Interviewer: The target is a STAS domain-containing protein from Aureimonas: MRKPKTAAAKAAPKAGATIELVPHLDYPAAAALHESLLAARGEPIVIDASAVERIGGQCLQVLLSAVVTWKSDMTALEIAKPSQGFQDGLQLLGLTVDSLIDKEITR

The starting design is a 64-residue minibinder: SALEEFLEMMAKEMKILIKFLEEEYDDPEEIRDIAFENFSLAMELFGDYSEDEIKEAFEYVMSL

Predicted starting complex, target first:
């Protein structure tokens, strides 16, 4: 069942948007993360991971899609200031910041 | 194809996601619904797909 999230849909910043990840990137945060990324698609972005305390598989799947999508668009995506919590969460899910950023597909 | 490569990548992450969901939820149908909702978010970001296309892609990923 697909339900729209009514939680605050913050307007994405323009021109080299910075998306600040929330401390708890668990299941309830996945839709908001998706909306922020979708709104910024087509523009270079910086994902600020400095506040992250944990990341779950739901948010990781959305983030993985974003990394692949931006590379397919030939548009810059950077993960800045990855916190220890961000790095630990990725490691539990079988990734590092470097391996996450290296995801790409042929388009 | 680009979609096929994307789906193969998603299949790896989907297996991990399902494993974590099974630790938190007891109902297989609820687990599947959550996985599908999240997969839909990833697909919608990747490209402009219809609901039917997303469902078919999800079934494909789940079969891998």
């Amino acid at each position: 069942m697909r339900k729209p999230k009514t939680a605050a849909a913050k307007a994405a910043p323009k021109a080299g948007a910075t998306i600040e990840l929330v401390p708890h990137l668990d299941y309830p945060a996945a839709a908001a993360l998706h909306e922020s990324l979708l709104a910024a698609r087509g523009e270079p972005i910086v994902i600020d991971a400095s506040a992250v305390e944990r990341i779950g598989g739901q948010c990781l799947q959305v983030l993985l899609s974003a990394v692949v999508t931006w590379k397919s668009d030939m548009t810059a995506l950077e993960i800045a200031k990855p916190s220890q919590g961000f790095q630990d969460g990725l490691q539990l899910l079988g990734l590092t910041v470097d391996s996450l950023i290296d995801k790409e597909i042929t388009r | 194809s680009a979609l096929e490569e994307f789906l193969e990548m998603m299949a790896k992450e989907m297996k991990i996601l399902i494993k974590f969901l099974e630790e938190e939820y007891d109902d297989p149908e609820e687990i599947r619904d959550i996985a599908f909702e999240n997969f839909s978010l990833a697909m919608e970001l990747f490209g402009d797909y219809s609901e039917d296309e997303i469902k078919e892609a999800f079934e494909y990923v789940m079969s891998l």

How does it sit?

Designer: All structures and binding outcomes here are computed, not measured. The binder's first helix lies along target Gly57, Gln61, Leu64 and Val68 and reaches Ile105. Its second helix covers target Ala30, His34 and Leu38, with binder Asn38 hydrogen-bonding to target Gln58 and Gln61. Each trial mutates the template, meaning the best design so far.

Interviewer: The first trial is Leu41→Val + Glu44→His, in the second helix. Leu41 rests against target Ala30, Ala31, His34 and Val62, while Glu44 grazes target His34 and Leu38. What happens?

Designer: The predicted effect is negative. No reliable bound arrangement emerges, so contacts cannot explain it.

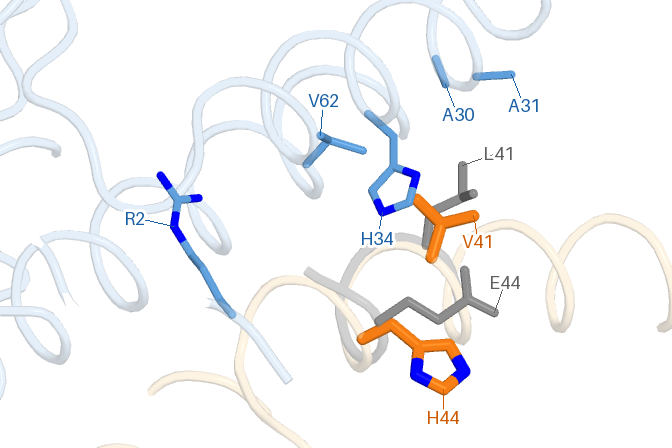
Leu41→Val + Glu44→His near target Ala30, His34 and Val62, with old side chains gray, new ones orange and target residues blue. Throughout, dashed lines are the polar contacts of just the one model drawn; only those that persist from model to model count as bonds in the text.

Interviewer: And Glu13→Gln + Leu41→Val? Glu13, in the first helix, leans on target Leu64.

Designer: This has a negative predicted effect, and the binder's placement is uncertain. Valine is common to both trials, but is alone in neither.

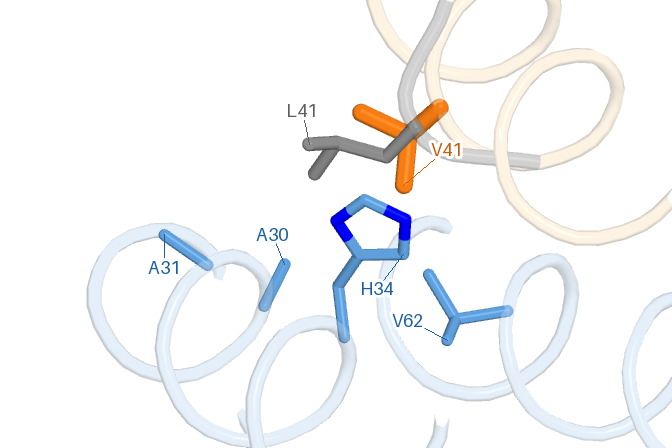
Leu41→Val beside target Ala30, Ala31, His34 and Val62.

Interviewer: What about Asn38→Leu + Glu44→Met? Asn38 bonds to the target's Gln58 backbone and Gln61, and Glu44 is peripheral.

Designer: The prediction is negative, with no dependable binding geometry. Leucine's side chain cannot form hydrogen bonds, which may matter, though methionine could contribute too.

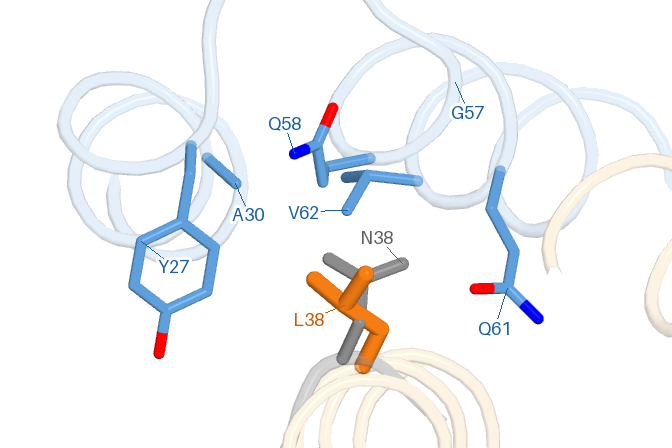
Asn38→Leu near target Gln58, Gln61 and Val62.

Interviewer: Leu17→Ile changes a first-helix residue lying over target Gly57 and Gln58.

Designer: The predicted effect is neutral, so the template stays. Isoleucine keeps target Gly57 and trades Gln58 for Gln61. Either hydrophobic shape apparently covers this patch.

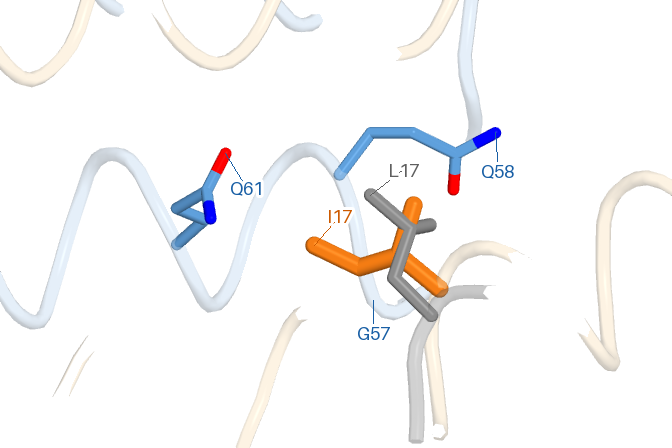
Leu17→Ile with target Gly57, Gln58 and Gln61.

Interviewer: Next is Glu5→Gln + Met9→Ile, early in the first helix. Glu5 touches target Ile105 and bonds to the Thr106 backbone. Met9 meets target Leu64, Val68 and Lys103.

Designer: The predicted effect is strongly positive, and this becomes the template. Gln5 adds hydrogen bonding to target Thr106, and Ile9 keeps methionine's partners. Elsewhere, binder Phe20 settles onto target Gly56 and Gly57, while binder Ile34 leaves target Tyr27. A neutral amide and a less flexible hydrophobic side chain may seat the helix better, but their contributions cannot be separated.

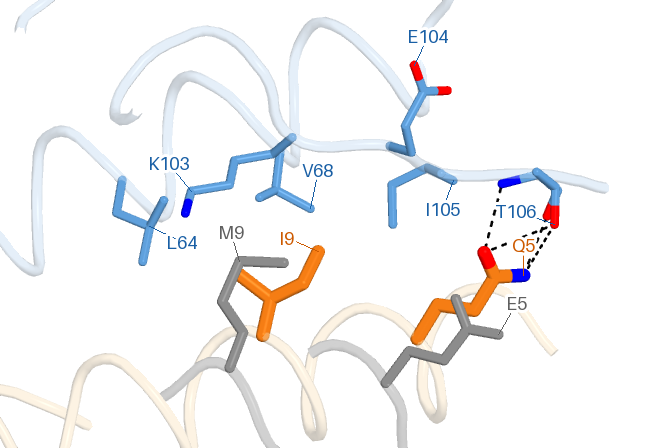
Glu5→Gln + Met9→Ile near target Leu64, Val68, Lys103, Ile105 and Thr106.

Interviewer: How does Leu41→Val fare alone? In this template, leucine contacts target Ala30, His34 and Val62.

Designer: Its predicted effect is strongly negative. Valine retains only target His34, and a backbone hydrogen bond from binder Phe39 to target Gln61 disappears. Valine is probably too short to span this hydrophobic patch.

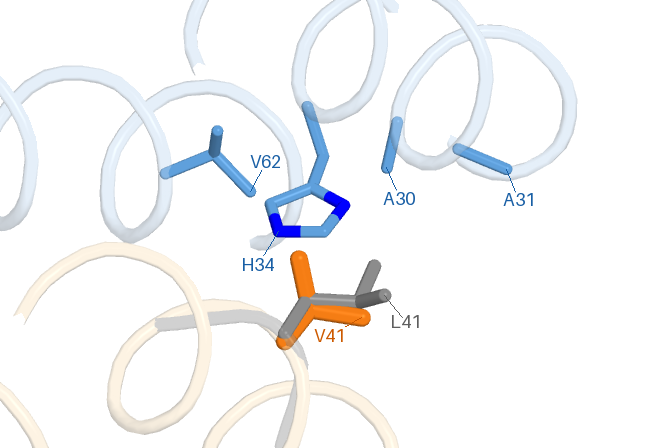
Leu41→Val against target Ala30, Ala31, His34 and Val62.

Interviewer: Consider Phe6→Met + Asn38→Gln. Phe6, in the first helix, covers target Ser65 and Val68, and Asn38 still bonds to target Gln58 and Gln61.

Designer: A large negative effect is predicted, without a trustworthy complex. Losing the ring or lengthening the amide could each spoil the fit, and this trial cannot tell which.

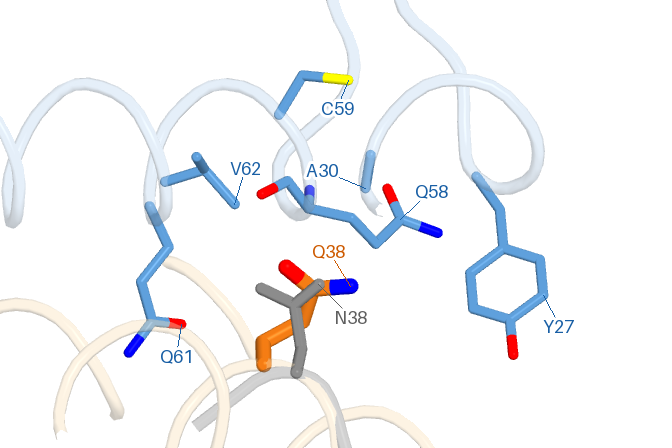
Asn38→Gln near target Gln58, Gln61 and Val62.

Interviewer: Then comes Met10→Leu + Leu41→Tyr. Met10 sits on target Leu64 and Ser65, and Leu41 on the patch around target Ala30.

Designer: The pair is predicted to have a negative effect. Tyr41 keeps leucine's partners and adds target Ala31, but Leu10 only brushes target Gln61. Binder Ile9 also loses target Leu64. The first helix may need methionine's reach, although tyrosine's bulk could also shift it.

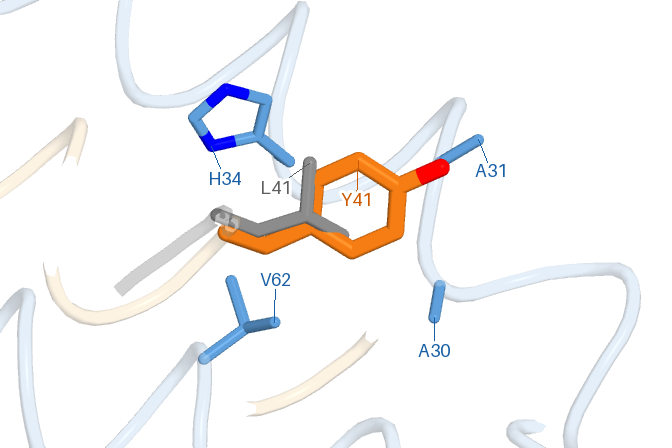
Leu41→Tyr beside target Ala30, Ala31, His34 and Val62.

Interviewer: What of Phe39→Ser, in the second helix? Phe39 bonds to target Gln61 through its backbone.

Designer: The computed effect is strongly negative. That bond goes, serine hardly reaches target Gln61, and binder Met10 loses target Leu64. Serine has the same backbone atoms, so the ring probably matters indirectly, perhaps by supporting the binder's fold.

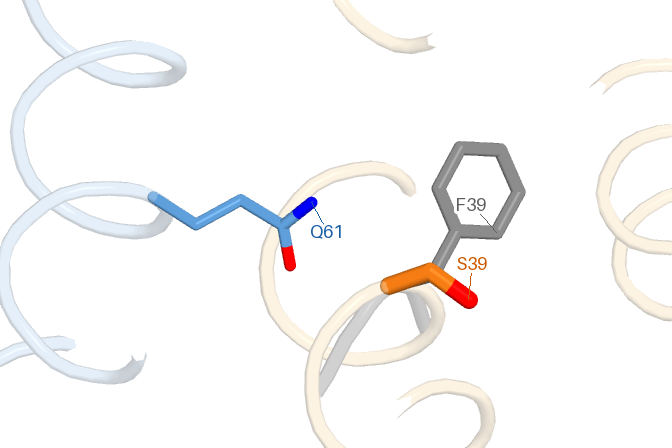
Phe39→Ser near target Gln61.

Interviewer: And Phe39→Met + Leu41→Phe, changing the residues at target Gln61 and the Ala30 patch together?

Designer: Here the predicted effect is negative. Phe41 adds target Ala31, yet Met39 loses the backbone bond, and binder Phe20 slips off target Gly57. That fits a supporting role for Phe39, without clearing the larger residue at 41.

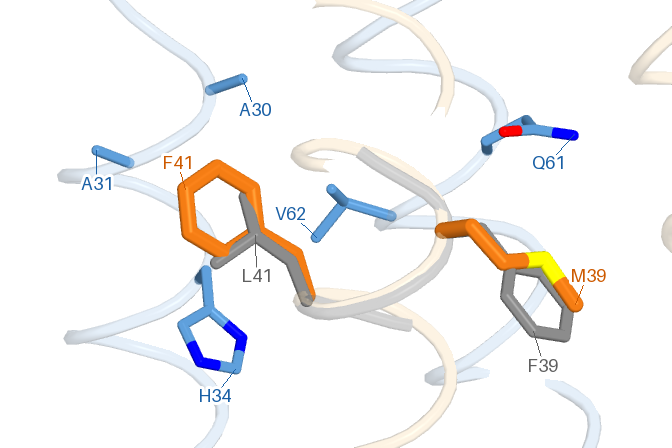
Phe39→Met + Leu41→Phe with target Ala30, Ala31, His34, Gln61 and Val62.

Interviewer: Next, Glu13→Leu + Glu44→Asp. Glu13 touches target Leu64 and forms a salt bridge with Lys103. Glu44 still only skims target His34 and Leu38.

Designer: Together they give a strongly negative predicted effect. Leu13 meets target Gln61, Leu64 and Leu93, and Asp44 hydrogen-bonds to target His34. However, the salt bridge goes, as does binder Gln5's hold on target Ile105 and Thr106. Leucine may displace the first helix, though neither mutation is isolated.

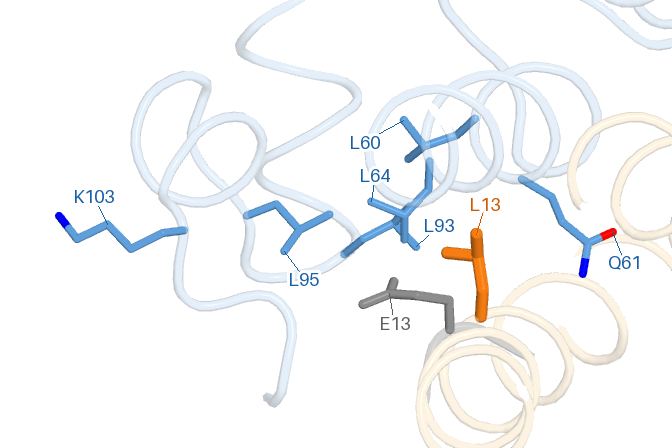
Glu13→Leu among target Gln61, Leu64, Leu93 and Lys103.

Interviewer: What about Leu41→Asn + Glu44→Phe, at the hydrophobic patch and the interface's edge, both beside target His34?

Designer: The predicted effect is negative and large, with no credible placement. A polar amide seems ill suited to target Ala30 and Val62, but the added ring may also interfere.

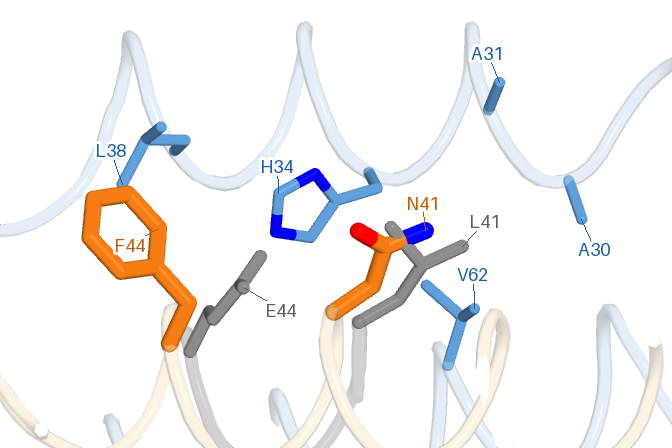
Leu41→Asn + Glu44→Phe around target Ala30, His34, Leu38 and Val62.

Interviewer: Glu13→Ala changes the residue that contacts target Leu64 and Lys103. How does it do?

Designer: The predicted effect is positive, giving a new template. Ala13 sits against target Gln61, and binder Ile16 gains target Leu60. The salt bridge and Gln5's contacts vanish here too, so neither looks essential. A small side chain probably lets the helix nestle where leucine would crowd it.

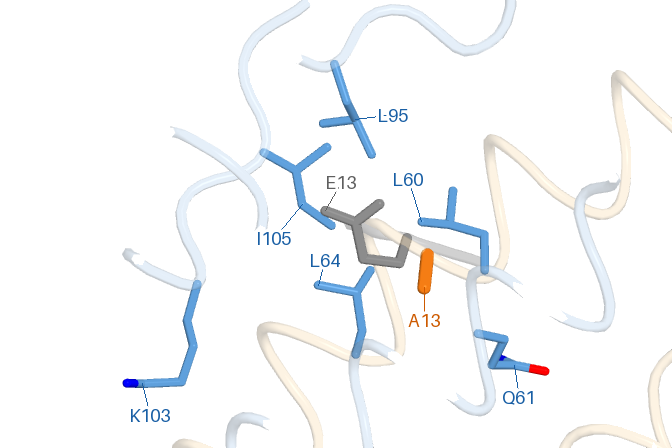
Glu13→Ala near target Leu60, Gln61, Leu64 and Lys103.

Interviewer: Now Met14→Glu + Leu17→Tyr, in the first helix. Met14 grazes target Gln61, and Leu17 covers target Gly57 and Gln58.

Designer: The prediction shows a large negative effect. Glu14 hydrogen-bonds to target Gln61 and Tyr17 to target Gln58, but binder Ala13, Ile16 and Phe20 lose target Gln61, Leu60 and Gly56, respectively. The new bonds seem to come at the expense of close packing.

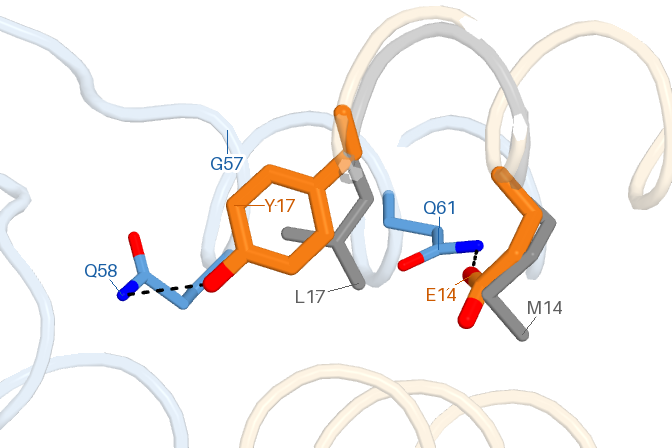
Met14→Glu + Leu17→Tyr with target Gly57, Gln58 and Gln61.

Interviewer: What follows from Ile34→Met + Glu44→Asp, in the second helix? Ile34 scarcely meets target Gln58, and Glu44 lightly touches target His34 and Leu38.

Designer: A positive effect is predicted, and both mutations join the template. Met34 stays marginal, while Asp44 presses against target His34 and hydrogen-bonds to it. The shorter acid plausibly positions its carboxylate better, though methionine may share the credit. This also points to leucine as the problem in Glu13→Leu + Glu44→Asp.

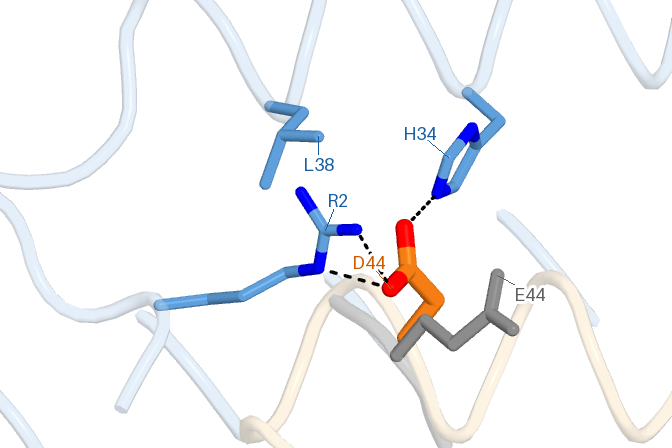
Glu44→Asp near target His34 and Leu38.

Interviewer: And Leu17→Ala + Phe20→Glu? Leu17 lies on target Gly57 and Gln58, and Phe20 on target Gly56 and Gly57.

Designer: The predicted effect is strongly negative. Ala17 keeps its partners, and Glu20 gains a salt bridge to target Arg54 and a bond to the Gly57 backbone. Farther along, binder Ile9 loses target Val68 and binder Met10 loses target Ser65. Glycines leave a flat surface that probably favors broad hydrophobic cover, which both mutations reduce.

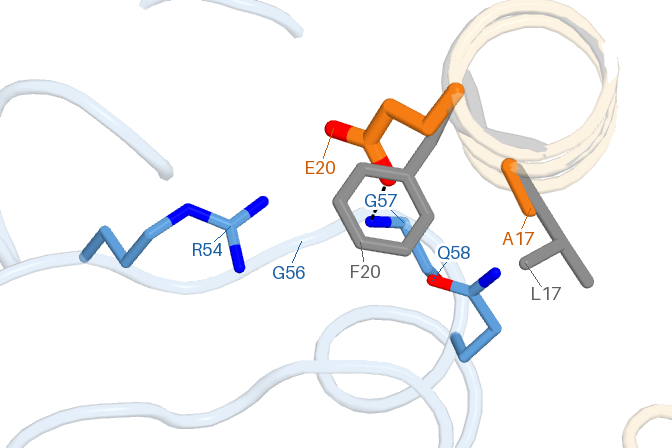
Leu17→Ala + Phe20→Glu near target Arg54, Gly56, Gly57 and Gln58, with the old binder overlaid on the new pose.

Interviewer: Which design is best overall?

Designer: The one carrying Glu5→Gln + Met9→Ile + Glu13→Ala + Ile34→Met + Glu44→Asp. Its predicted binding is far better than the start's, with a confidently modelled interface: SALEQFLEIMAKAMKILIKFLEEEYDDPEEIRDMAFENFSLAMDLFGDYSEDEIKEAFEYVMSL

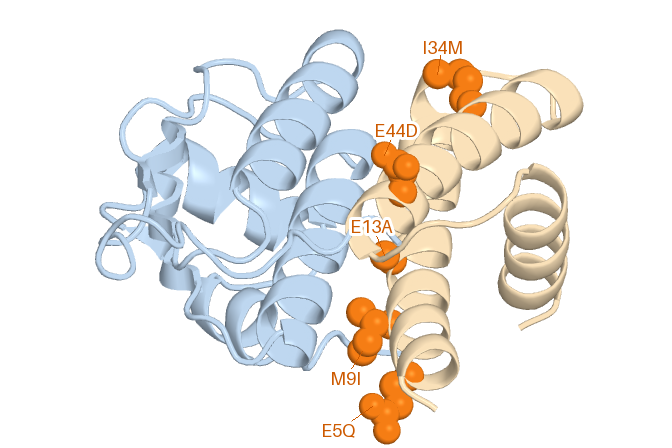
The final complex, with the target pale blue, the binder pale orange and side chains that differ from the start as orange spheres.

Interviewer: So what does this target want from a binder?

Designer: The predictions favor a hydrophobic first helix. Binder Phe6, Ile9 and Met10 cover target Leu64, Ser65 and Val68, and Ile16 meets target Leu60 and Leu93. Position 13 does best small, while leucine or isoleucine at 17 and phenylalanine at 20 cover the target's glycines.

On the second helix, they favor Asn38 bonding to target Gln58 and Gln61, phenylalanine at 39, leucine at 41, and aspartate at 44 facing target His34. Binder Leu45 and Phe46, never mutated, extend the packing toward target Leu37, Ala66 and Thr69.

They disfavor shortening Leu41 or putting serine at 39 and, less certainly, bulk at 13 or replacing Asn38. An extra hydrogen bond or salt bridge is not expected to help when it costs the surrounding packing.